# Editing an antibody Fv against a Pseudomonadota antitoxin

The target was an antitoxin from Pseudomonadota, or possibly one domain of it: MSTVSLKDAKARLSAYVDEAIAGEFVTITRHGKPVAALVPLAAAEIARRALNRIRPSLTSHLQKFPGGEFERNSSPSRDVDL

The starting Fv, with its heavy chain (HC) and light chain (LC) each numbered sequentially: VH: QVQLQESGPGLVKPSETLSLTCTVSGFDIYNSFLHWVRQAPGKGLEWLGVIVLGNLAAYNTPFTSRLTISVDTSKNQFSLKLSSVTAADTAVYYCARLSFFGEAHWGQGTLVTVSS VL: EIVLTQSPDFQSVTPKEKVTITCRASQSVLKSLHWYQQKPDQSPKLLIKHASKLLSGIPSRFSGSGSGTDFTLTINSLEAEDAATYYCQQMLRLSITFGQGTKLEIK

The two are predicted to dock like this:
């Protein structure tokens, strides 16, 4: 795991991208605070696919009409239930 | 030393749910990329999916409607559930820890046969 | 999806000969290409990571090369214990994919 300032990331972006390609998670700081990261492409895709699964489920759940008696106030286990 | 071990029923009836557990030791299960891979008899390796951070999961496209991978960090286990199985799901199932740095640790594999 | 196509599917080889196995990706995987060896009834064993980096404990007769779409696994002076099926694997993009495998038999 690498940590670099935003200024250093700008100056040497290609080198830090190469580190991320090799599997490194490069954390970018702004004024010493972590704010973003360069990550391997597949790691970002894992996050995106996981979020897409949650977002469609959350949207479907939020569109349910009130007054339903669900076993657990509750939705199918594959969806994000409330 | 890193270890992974698959367990579960070796025989599953068609249309039922295949359920396997991988018990791990020697690494932090929460912060690891945990994979399921299968291999039909005489065939190649097929990636099923991955989970990390306890709940960030991604599945191979053909399996997105049938596959669930989950983690129980308190038991050092992660699991696979594959619903609505057919004979085409007969395979050796491997659990694996595969990192982007090129670390690879595999379980020994467990054969699951889908038959009446 | 990135398809990995290996060549040949099968090869019968004489001990001490040089063996070359190729893997072609349907789109660039940069150097995120790994080689596995699998013997009958065993789990896959990682030989080479990131196209060319030999894992600790793997004999030096194994080497890998390539980047982008074309990759090669080379076994210099084949030994009887090298009879196995070899797979390439990419981890640049999801879904993670393997080549169809190359089975080597020893004459």
């Amino acid at each position: 795991m690498s940590t670099v300032s935003l200024k250093d990331a700008k100056a040497r972006l290609s080198a830090y991208v190469d580190e991320a390609i090799a599997g490194e998670f490069v954390t970018i700081t702004r004024h010493g605070k972590p704010v973003a990261a360069l990550v391997p492409l597949a790691a970002a895709e894992i996050a995106r696919r996981a979020l897409n699964r949650i977002r469609p489920s959350l949207t479907s759940h939020l569109q349910k009409f009130p007054g339903g008696e669900f076993e657990r106030n509750s939705s199918p286990s594959r969806d994000v239930d409330l | 030393q890193v270890q992974l071990q698959e367990s579960g029923p070796g025989l599953v009836k068609p249309s039922e749910t295949l359920s396997l557990t991988c018990t791990v030791s020697g690494f932090d299960i929460y912060n690891s990329f945990l994979h399921w891979v299968r291999q039909a008899p005489g065939k190649g390796l097929e990636w099923l999916g991955v989970i990390v951070l306890g709940n960030l999961a991604a599945y191979n496209t053909p399996f997105t409607s049938r596959l669930t991978i989950s983690v129980d960090t308190s038991k050092n286990q992660f699991s696979l559930k594959l619903s609505s199985v057919t004979a085409a799901d007969t395979a050796v199932y491997y659990c694996a820890r595969l990192s982007f740095f090129g670390e690879a640790h595999w379980g020994q594999g467990t054969l699951v046969t889908v038959s009446s | 999806e990135i398809v990995l196509t290996q060549s040949p599917d099968f090869q019968s080889v004489t001990p001490k000969e040089k063996v070359t196995i190729t893997c072609r990706a349907s789109q660039s995987v940069l150097k995120s290409l790994h080689w596995y060896q699998q013997k009958p009834d065993q789990s896959p064993k990682l030989l080479i990571k990131h196209a060319s980096k030999l894992l600790s404990g793997i004999p030096s007769r194994f080497s890998g090369s390539g980047s982008g779409t074309d990759f090669t696994l080379t076994i210099n002076s084949l030994e009887a214990e090298d009879a196995a099926t070899y797979y390439c694997q990419q981890m640049l993009r999801l879904s993670i994919t393997f080549g169809q495998g190359t089975k080597l038999e020893i004459k």

Nothing was measured experimentally; all structures and binding effects are computational predictions.

Step 1. The LC L92F variant's predicted binding fell far below that of the starting design. In CDR-L3, L92 had formed a backbone-to-backbone hydrogen bond with target A42, and with phenylalanine the complex could not be modelled reliably. Although that bond uses no side-chain atoms, leucine may have helped position the loop to make it.

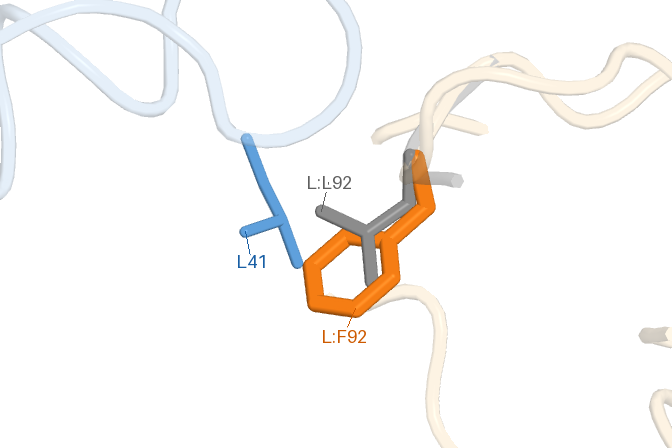
LC L92F overlaid on the earlier pose beside target L41, with the old side chain gray, the new one orange and the target blue. These views use one predicted model apiece and draw its polar contacts as dashes; only those that persist from model to model count as bonds in the text.

Step 2. With the starting design as the baseline, LC L55V kept predicted affinity about level and was not retained. Neither leucine nor valine at this CDR-L2 position made lasting contact with the target, which probably explains why shortening the side chain mattered little.

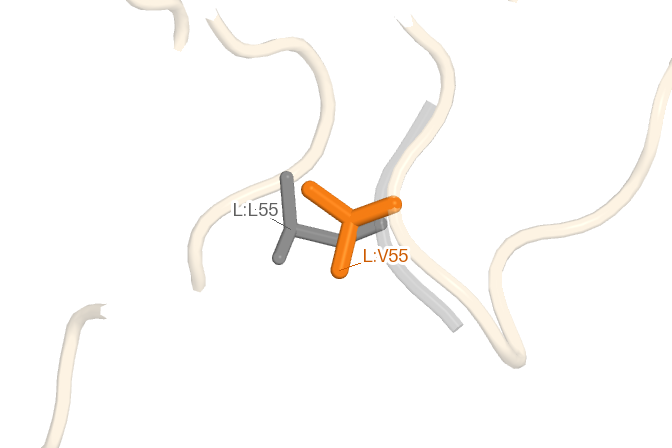
LC L55V, with no target residue near enough to be drawn.

Step 3. With HC F100T, the modelled association seemed to deteriorate sharply. The CDR-H3 phenylalanine had rested against target P40, A42 and A43, whereas the threonine variant had no dependable placement. A small, polar side chain probably could not cover this nonpolar patch as the ring had.

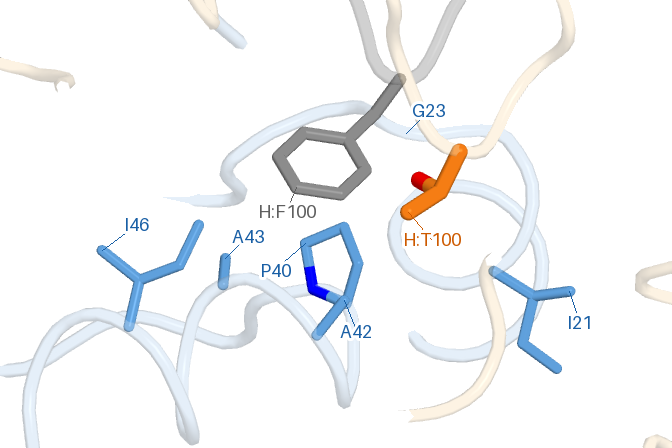
HC F100T among target I21, G23, P40, A42, A43 and I46.

Step 4. Checked in silico, HC V52Y looked like an upgrade and became the best design so far. Valine in CDR-H2 had grazed target I46, while tyrosine brushed target F25 instead. The longer aromatic side chain may suit an aromatic neighbour, but such light contacts do not fully explain the gain.

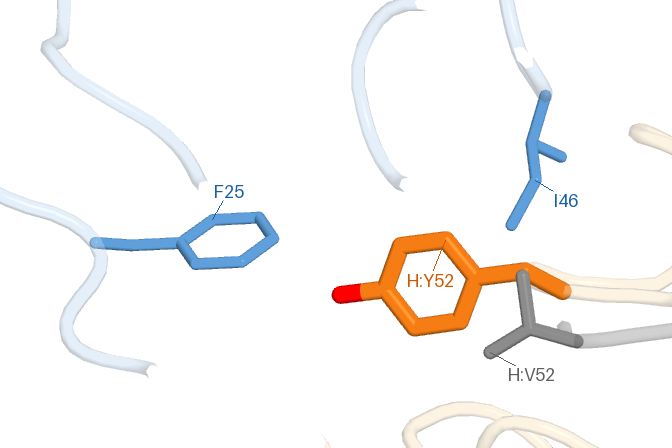
HC V52Y with target F25 and I46.

Step 5. Binding-wise, the LC S32V variant was predicted to improve, and the edit was carried forward alongside HC V52Y. Serine in CDR-L1 had no persistent target contact, whereas valine just reached target I21. A nonpolar group near isoleucine could have helped, though the binder also moved on the target, leaving the cause uncertain.

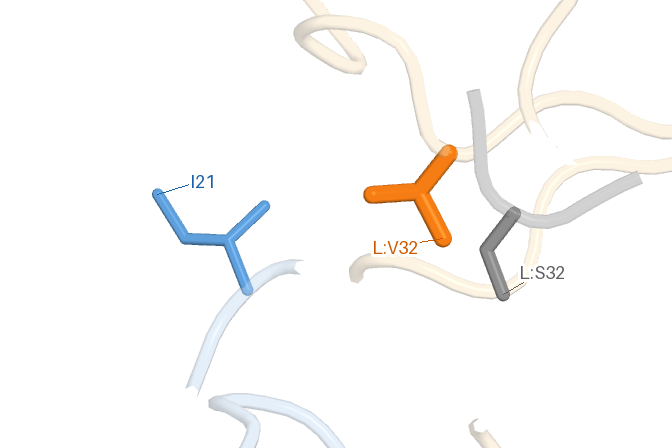
LC S32V beside target I21.

Step 6. Introducing HC Y30H kept predicted affinity near that of the best design so far, so tyrosine stayed. This CDR-H1 residue had only skimmed target L82, and histidine held no stable contact. The lost touch apparently contributed little.

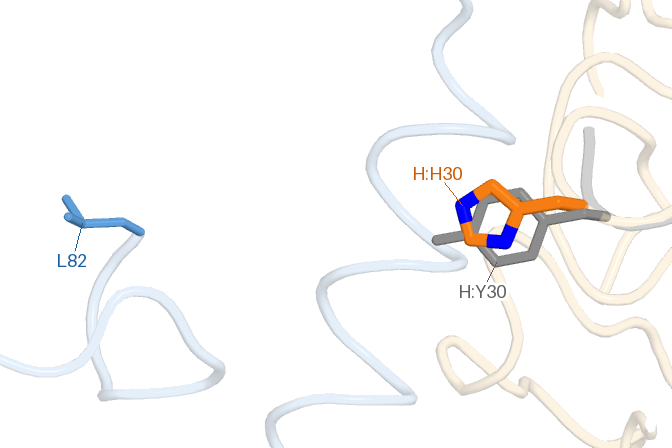
HC Y30H near target L82.

Step 7. The HC A57R variant underperformed the best design so far in predicted binding. The backbone of A57, in CDR-H2, had hydrogen-bonded to target R53. Arginine lay against R53 without that bond, and the binder shifted. Extra bulk and a positive charge beside another arginine may have disfavoured the original arrangement.

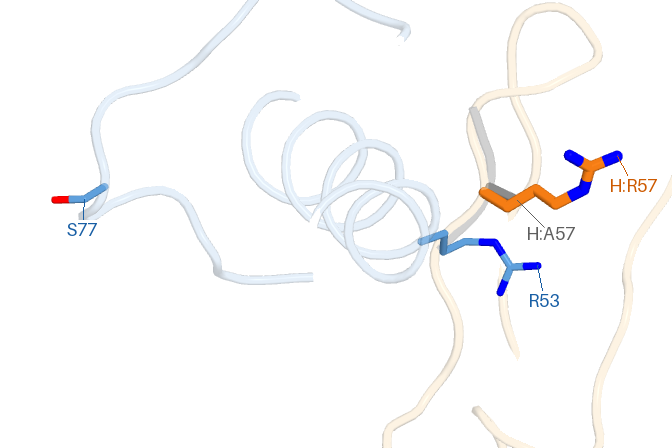
HC A57R with target R53 and S77.

Step 8. Relative to the best design so far, LC R93N greatly lowered computed affinity. The CDR-L3 arginine had leaned on target L41 and E45 and formed a salt bridge with E45. With asparagine, no trustworthy complex emerged. Being short and neutral, it presumably supplied neither the reach nor the complementary charge.

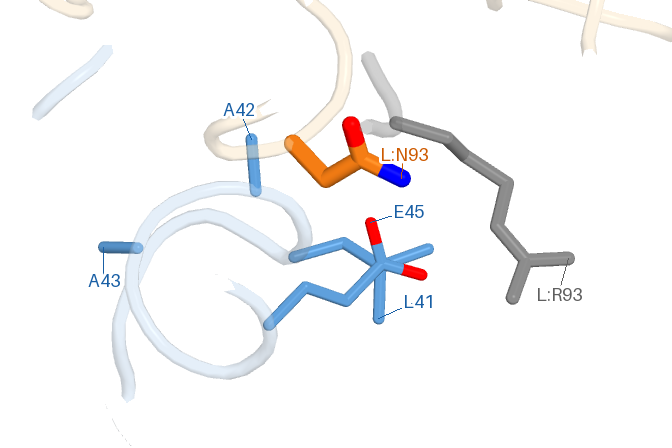
LC R93N overlaid on the earlier pose, with target L41, A42, A43 and E45.

Step 9. With HC Y30L, the modelled association seemed to hold, and the best design so far stayed as it was. Leucine gave up tyrosine's faint contact with target L82, and the binder's placement changed. Together with the histidine result, this suggested a tolerant position at the edge of the interface.

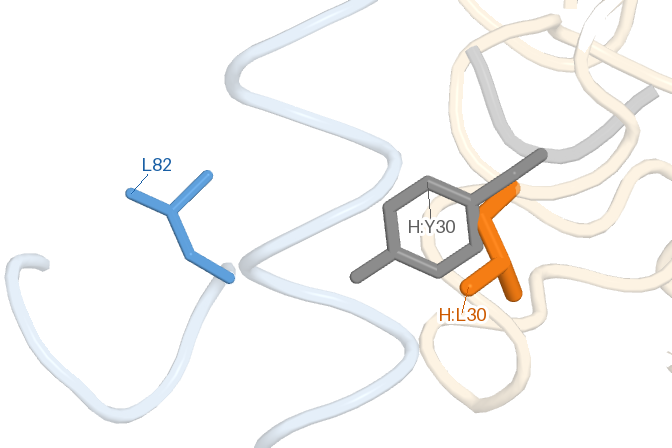
HC Y30L near target L82.

Step 10. Evaluated computationally, LC R93H looked like a downgrade. Histidine still met target L41 but lost the packing and salt bridge with target E45. The binder moved, and neighbouring LC L94 lost its backbone hydrogen bond to E45. Like asparagine, the largely neutral histidine appeared a poor substitute for a long, positive side chain facing this glutamate.

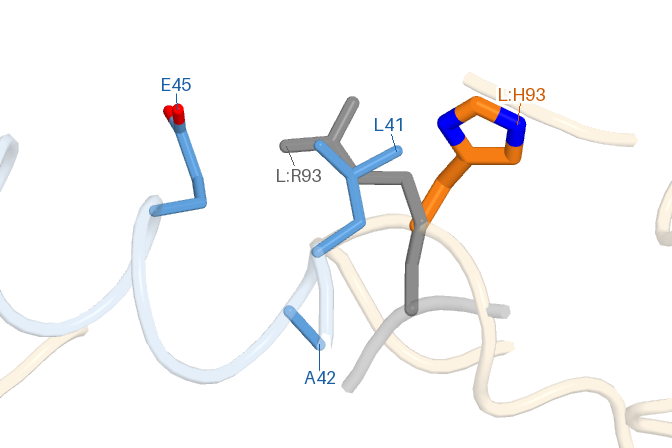
LC R93H with target L41, A42 and E45.

Step 11. In predicted binding, the variant combining HC F101N and LC L94N was severely impaired. HC F101 in CDR-H3 had covered target G23 and E24. LC L94 in CDR-L3 had nestled against target E45, I46 and R49, with backbone hydrogen bonds to E45 and R49. The variant could not be placed with confidence. Losing hydrophobic surface was a plausible cause, but neither edit could be singled out.

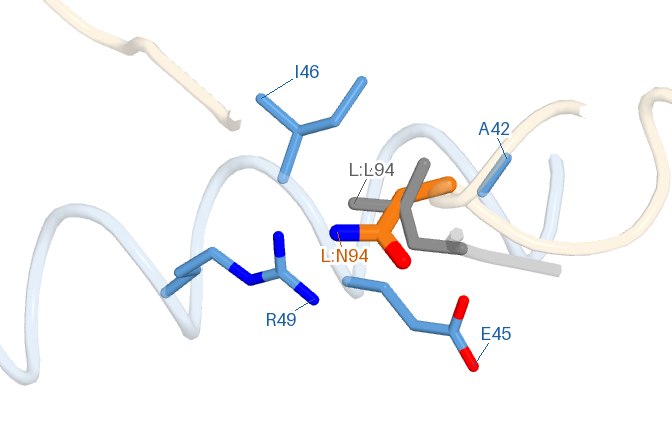
LC L94N with target A42, E45, I46 and R49.

Step 12. Introducing HC A57Y and LC L92A together lowered expected affinity steeply. HC A57 had made its backbone hydrogen bond to target R53, while LC L92 had touched target L41 and bonded to the backbone of target A42. The variant yielded no reliable binding geometry. Crowding at HC 57, lost support at LC 92, or both could have been responsible.

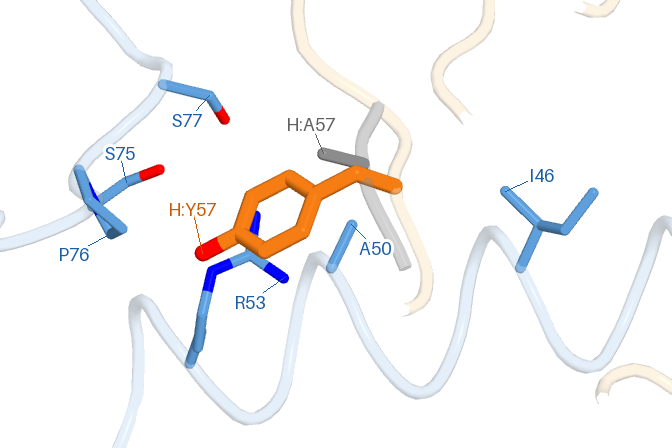
HC A57Y overlaid on the earlier pose, with target I46, A50, R53, S75, P76 and S77.

Step 13. The variant with HC F33Y and HC F101K outperformed the best design so far in predicted binding, and both edits were kept. In CDR-H1, tyrosine preserved phenylalanine's contacts with target F25 and I46. In CDR-H3, lysine still lay along target G23 and E24 and added a salt bridge to E24. Lysine can pack with its carbon chain while pairing its charged tip, a plausible source of the gain, although the edits were not tested separately.

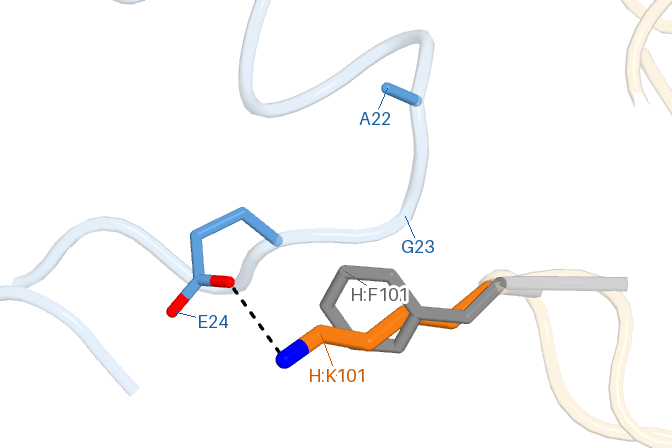
HC F101K with target A22, G23 and E24.

Step 14. Against this new baseline, HC F100I lowered predicted affinity. Phenylalanine had spanned target G23, P40, A42 and A43, but isoleucine retained only G23 and P40. HC Y33 also lost its packing against target F25. Hydrophobicity alone seemed insufficient, perhaps because a branched side chain lacks the ring's reach and flat face.

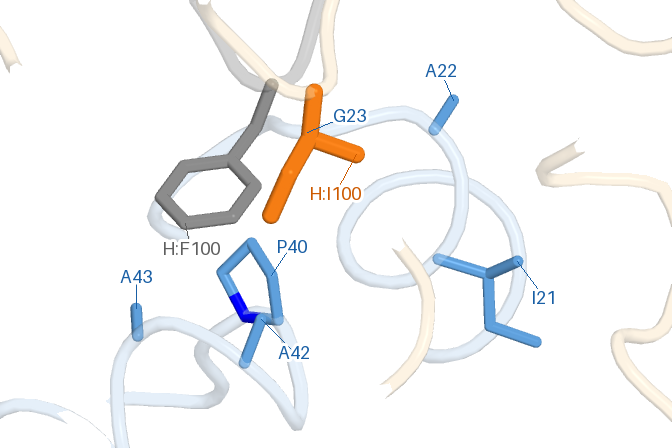
HC F100I, with the old binder overlaid on the new pose, among target I21, A22, G23, P40, A42 and A43.

Step 15. With HC F100Y, the computed association seemed to deteriorate drastically. Tyrosine kept contact with target P40, A42 and A43 but lost G23, while LC L94 gained packing against target A42 and a backbone hydrogen bond to target R49. These changes do not explain so large a drop. The added hydroxyl may have been costly to accommodate in a snug, nonpolar site.

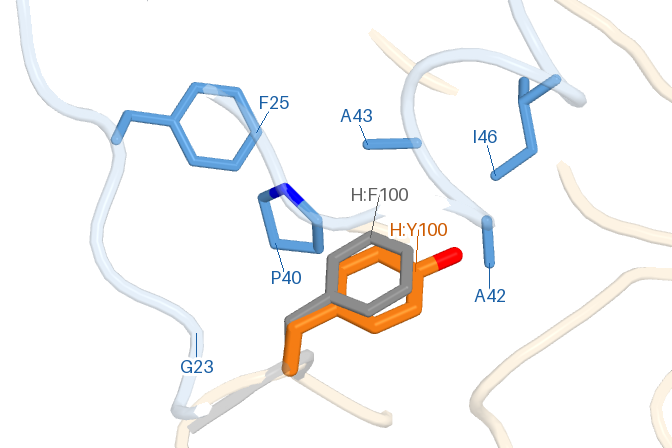
HC F100Y among target G23, F25, P40, A42, A43 and I46.

Step 16. Checked in silico, HC F100M with LC L92F looked like a major downgrade. Methionine retained target P40, A42 and A43 but lost G23. LC F92 met target L41 but lacked the backbone bond to target A42. The binder shifted, HC Y33 lost its packing with target F25, and HC A57 lost its bond to target R53. Since LC L92F alone had fared very poorly, methionine's share remained unclear.

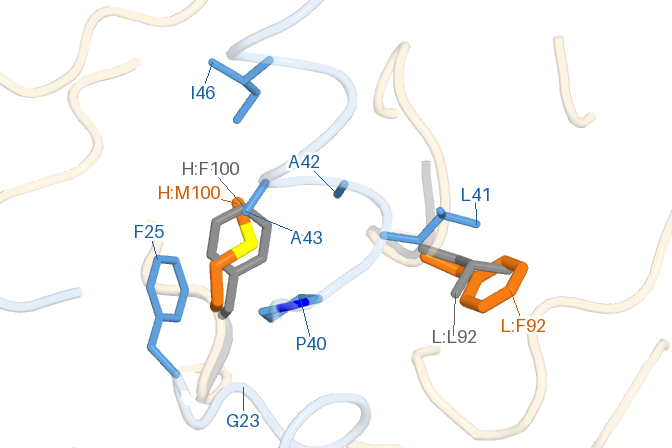
HC F100M and LC L92F, with the old binder overlaid on the new pose, among target G23, F25, P40, L41, A42, A43 and I46.

The best design overall came from step 13 and carried HC F33Y, HC V52Y, HC F101K and LC S32V. Its complex was modelled with confidence, and its predicted binding ranked far above that of the start.

Its sequence: VH: QVQLQESGPGLVKPSETLSLTCTVSGFDIYNSYLHWVRQAPGKGLEWLGVIYLGNLAAYNTPFTSRLTISVDTSKNQFSLKLSSVTAADTAVYYCARLSFKGEAHWGQGTLVTVSS VL: EIVLTQSPDFQSVTPKEKVTITCRASQSVLKVLHWYQQKPDQSPKLLIKHASKLLSGIPSRFSGSGSGTDFTLTINSLEAEDAATYYCQQMLRLSITFGQGTKLEIK

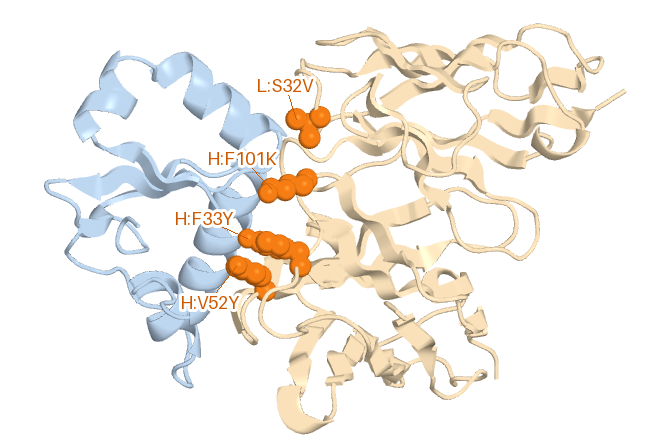
The whole final complex, with the target pale blue, the binder pale orange and the side chains that differ from the start as orange spheres.

For this target, the predictions favoured nonpolar packing flanked by complementary charges. Phenylalanine was the preferred residue tried at HC 100, against target G23, P40, A42 and A43. Long, positive side chains suited the glutamates: LC R93 at target E45 and, on the evidence of a paired edit, HC K101 at target E24. Aromatic HC Y33 and aliphatic HC V50, HC A58 and LC L94 surrounded target I46, while HC L56 met target A50, LC L30 met target I21 and LC H50 met target A22. Tyrosine at HC 52 and valine at LC 32 were favoured despite their light contacts.

The predictions also favoured preserving the backbone hydrogen bonds from HC A57, HC Y59, LC L92 and LC L94 to target R53, R49, A42 and E45, respectively. They argued against smaller or hydroxyl-bearing residues at HC 100, shorter neutral ones at LC 93, arginine at HC 57 and phenylalanine at LC 92, as well as the pairs HC F101N with LC L94N and HC A57Y with LC L92A. The edits tried at HC 30 and LC 55 made little predicted difference.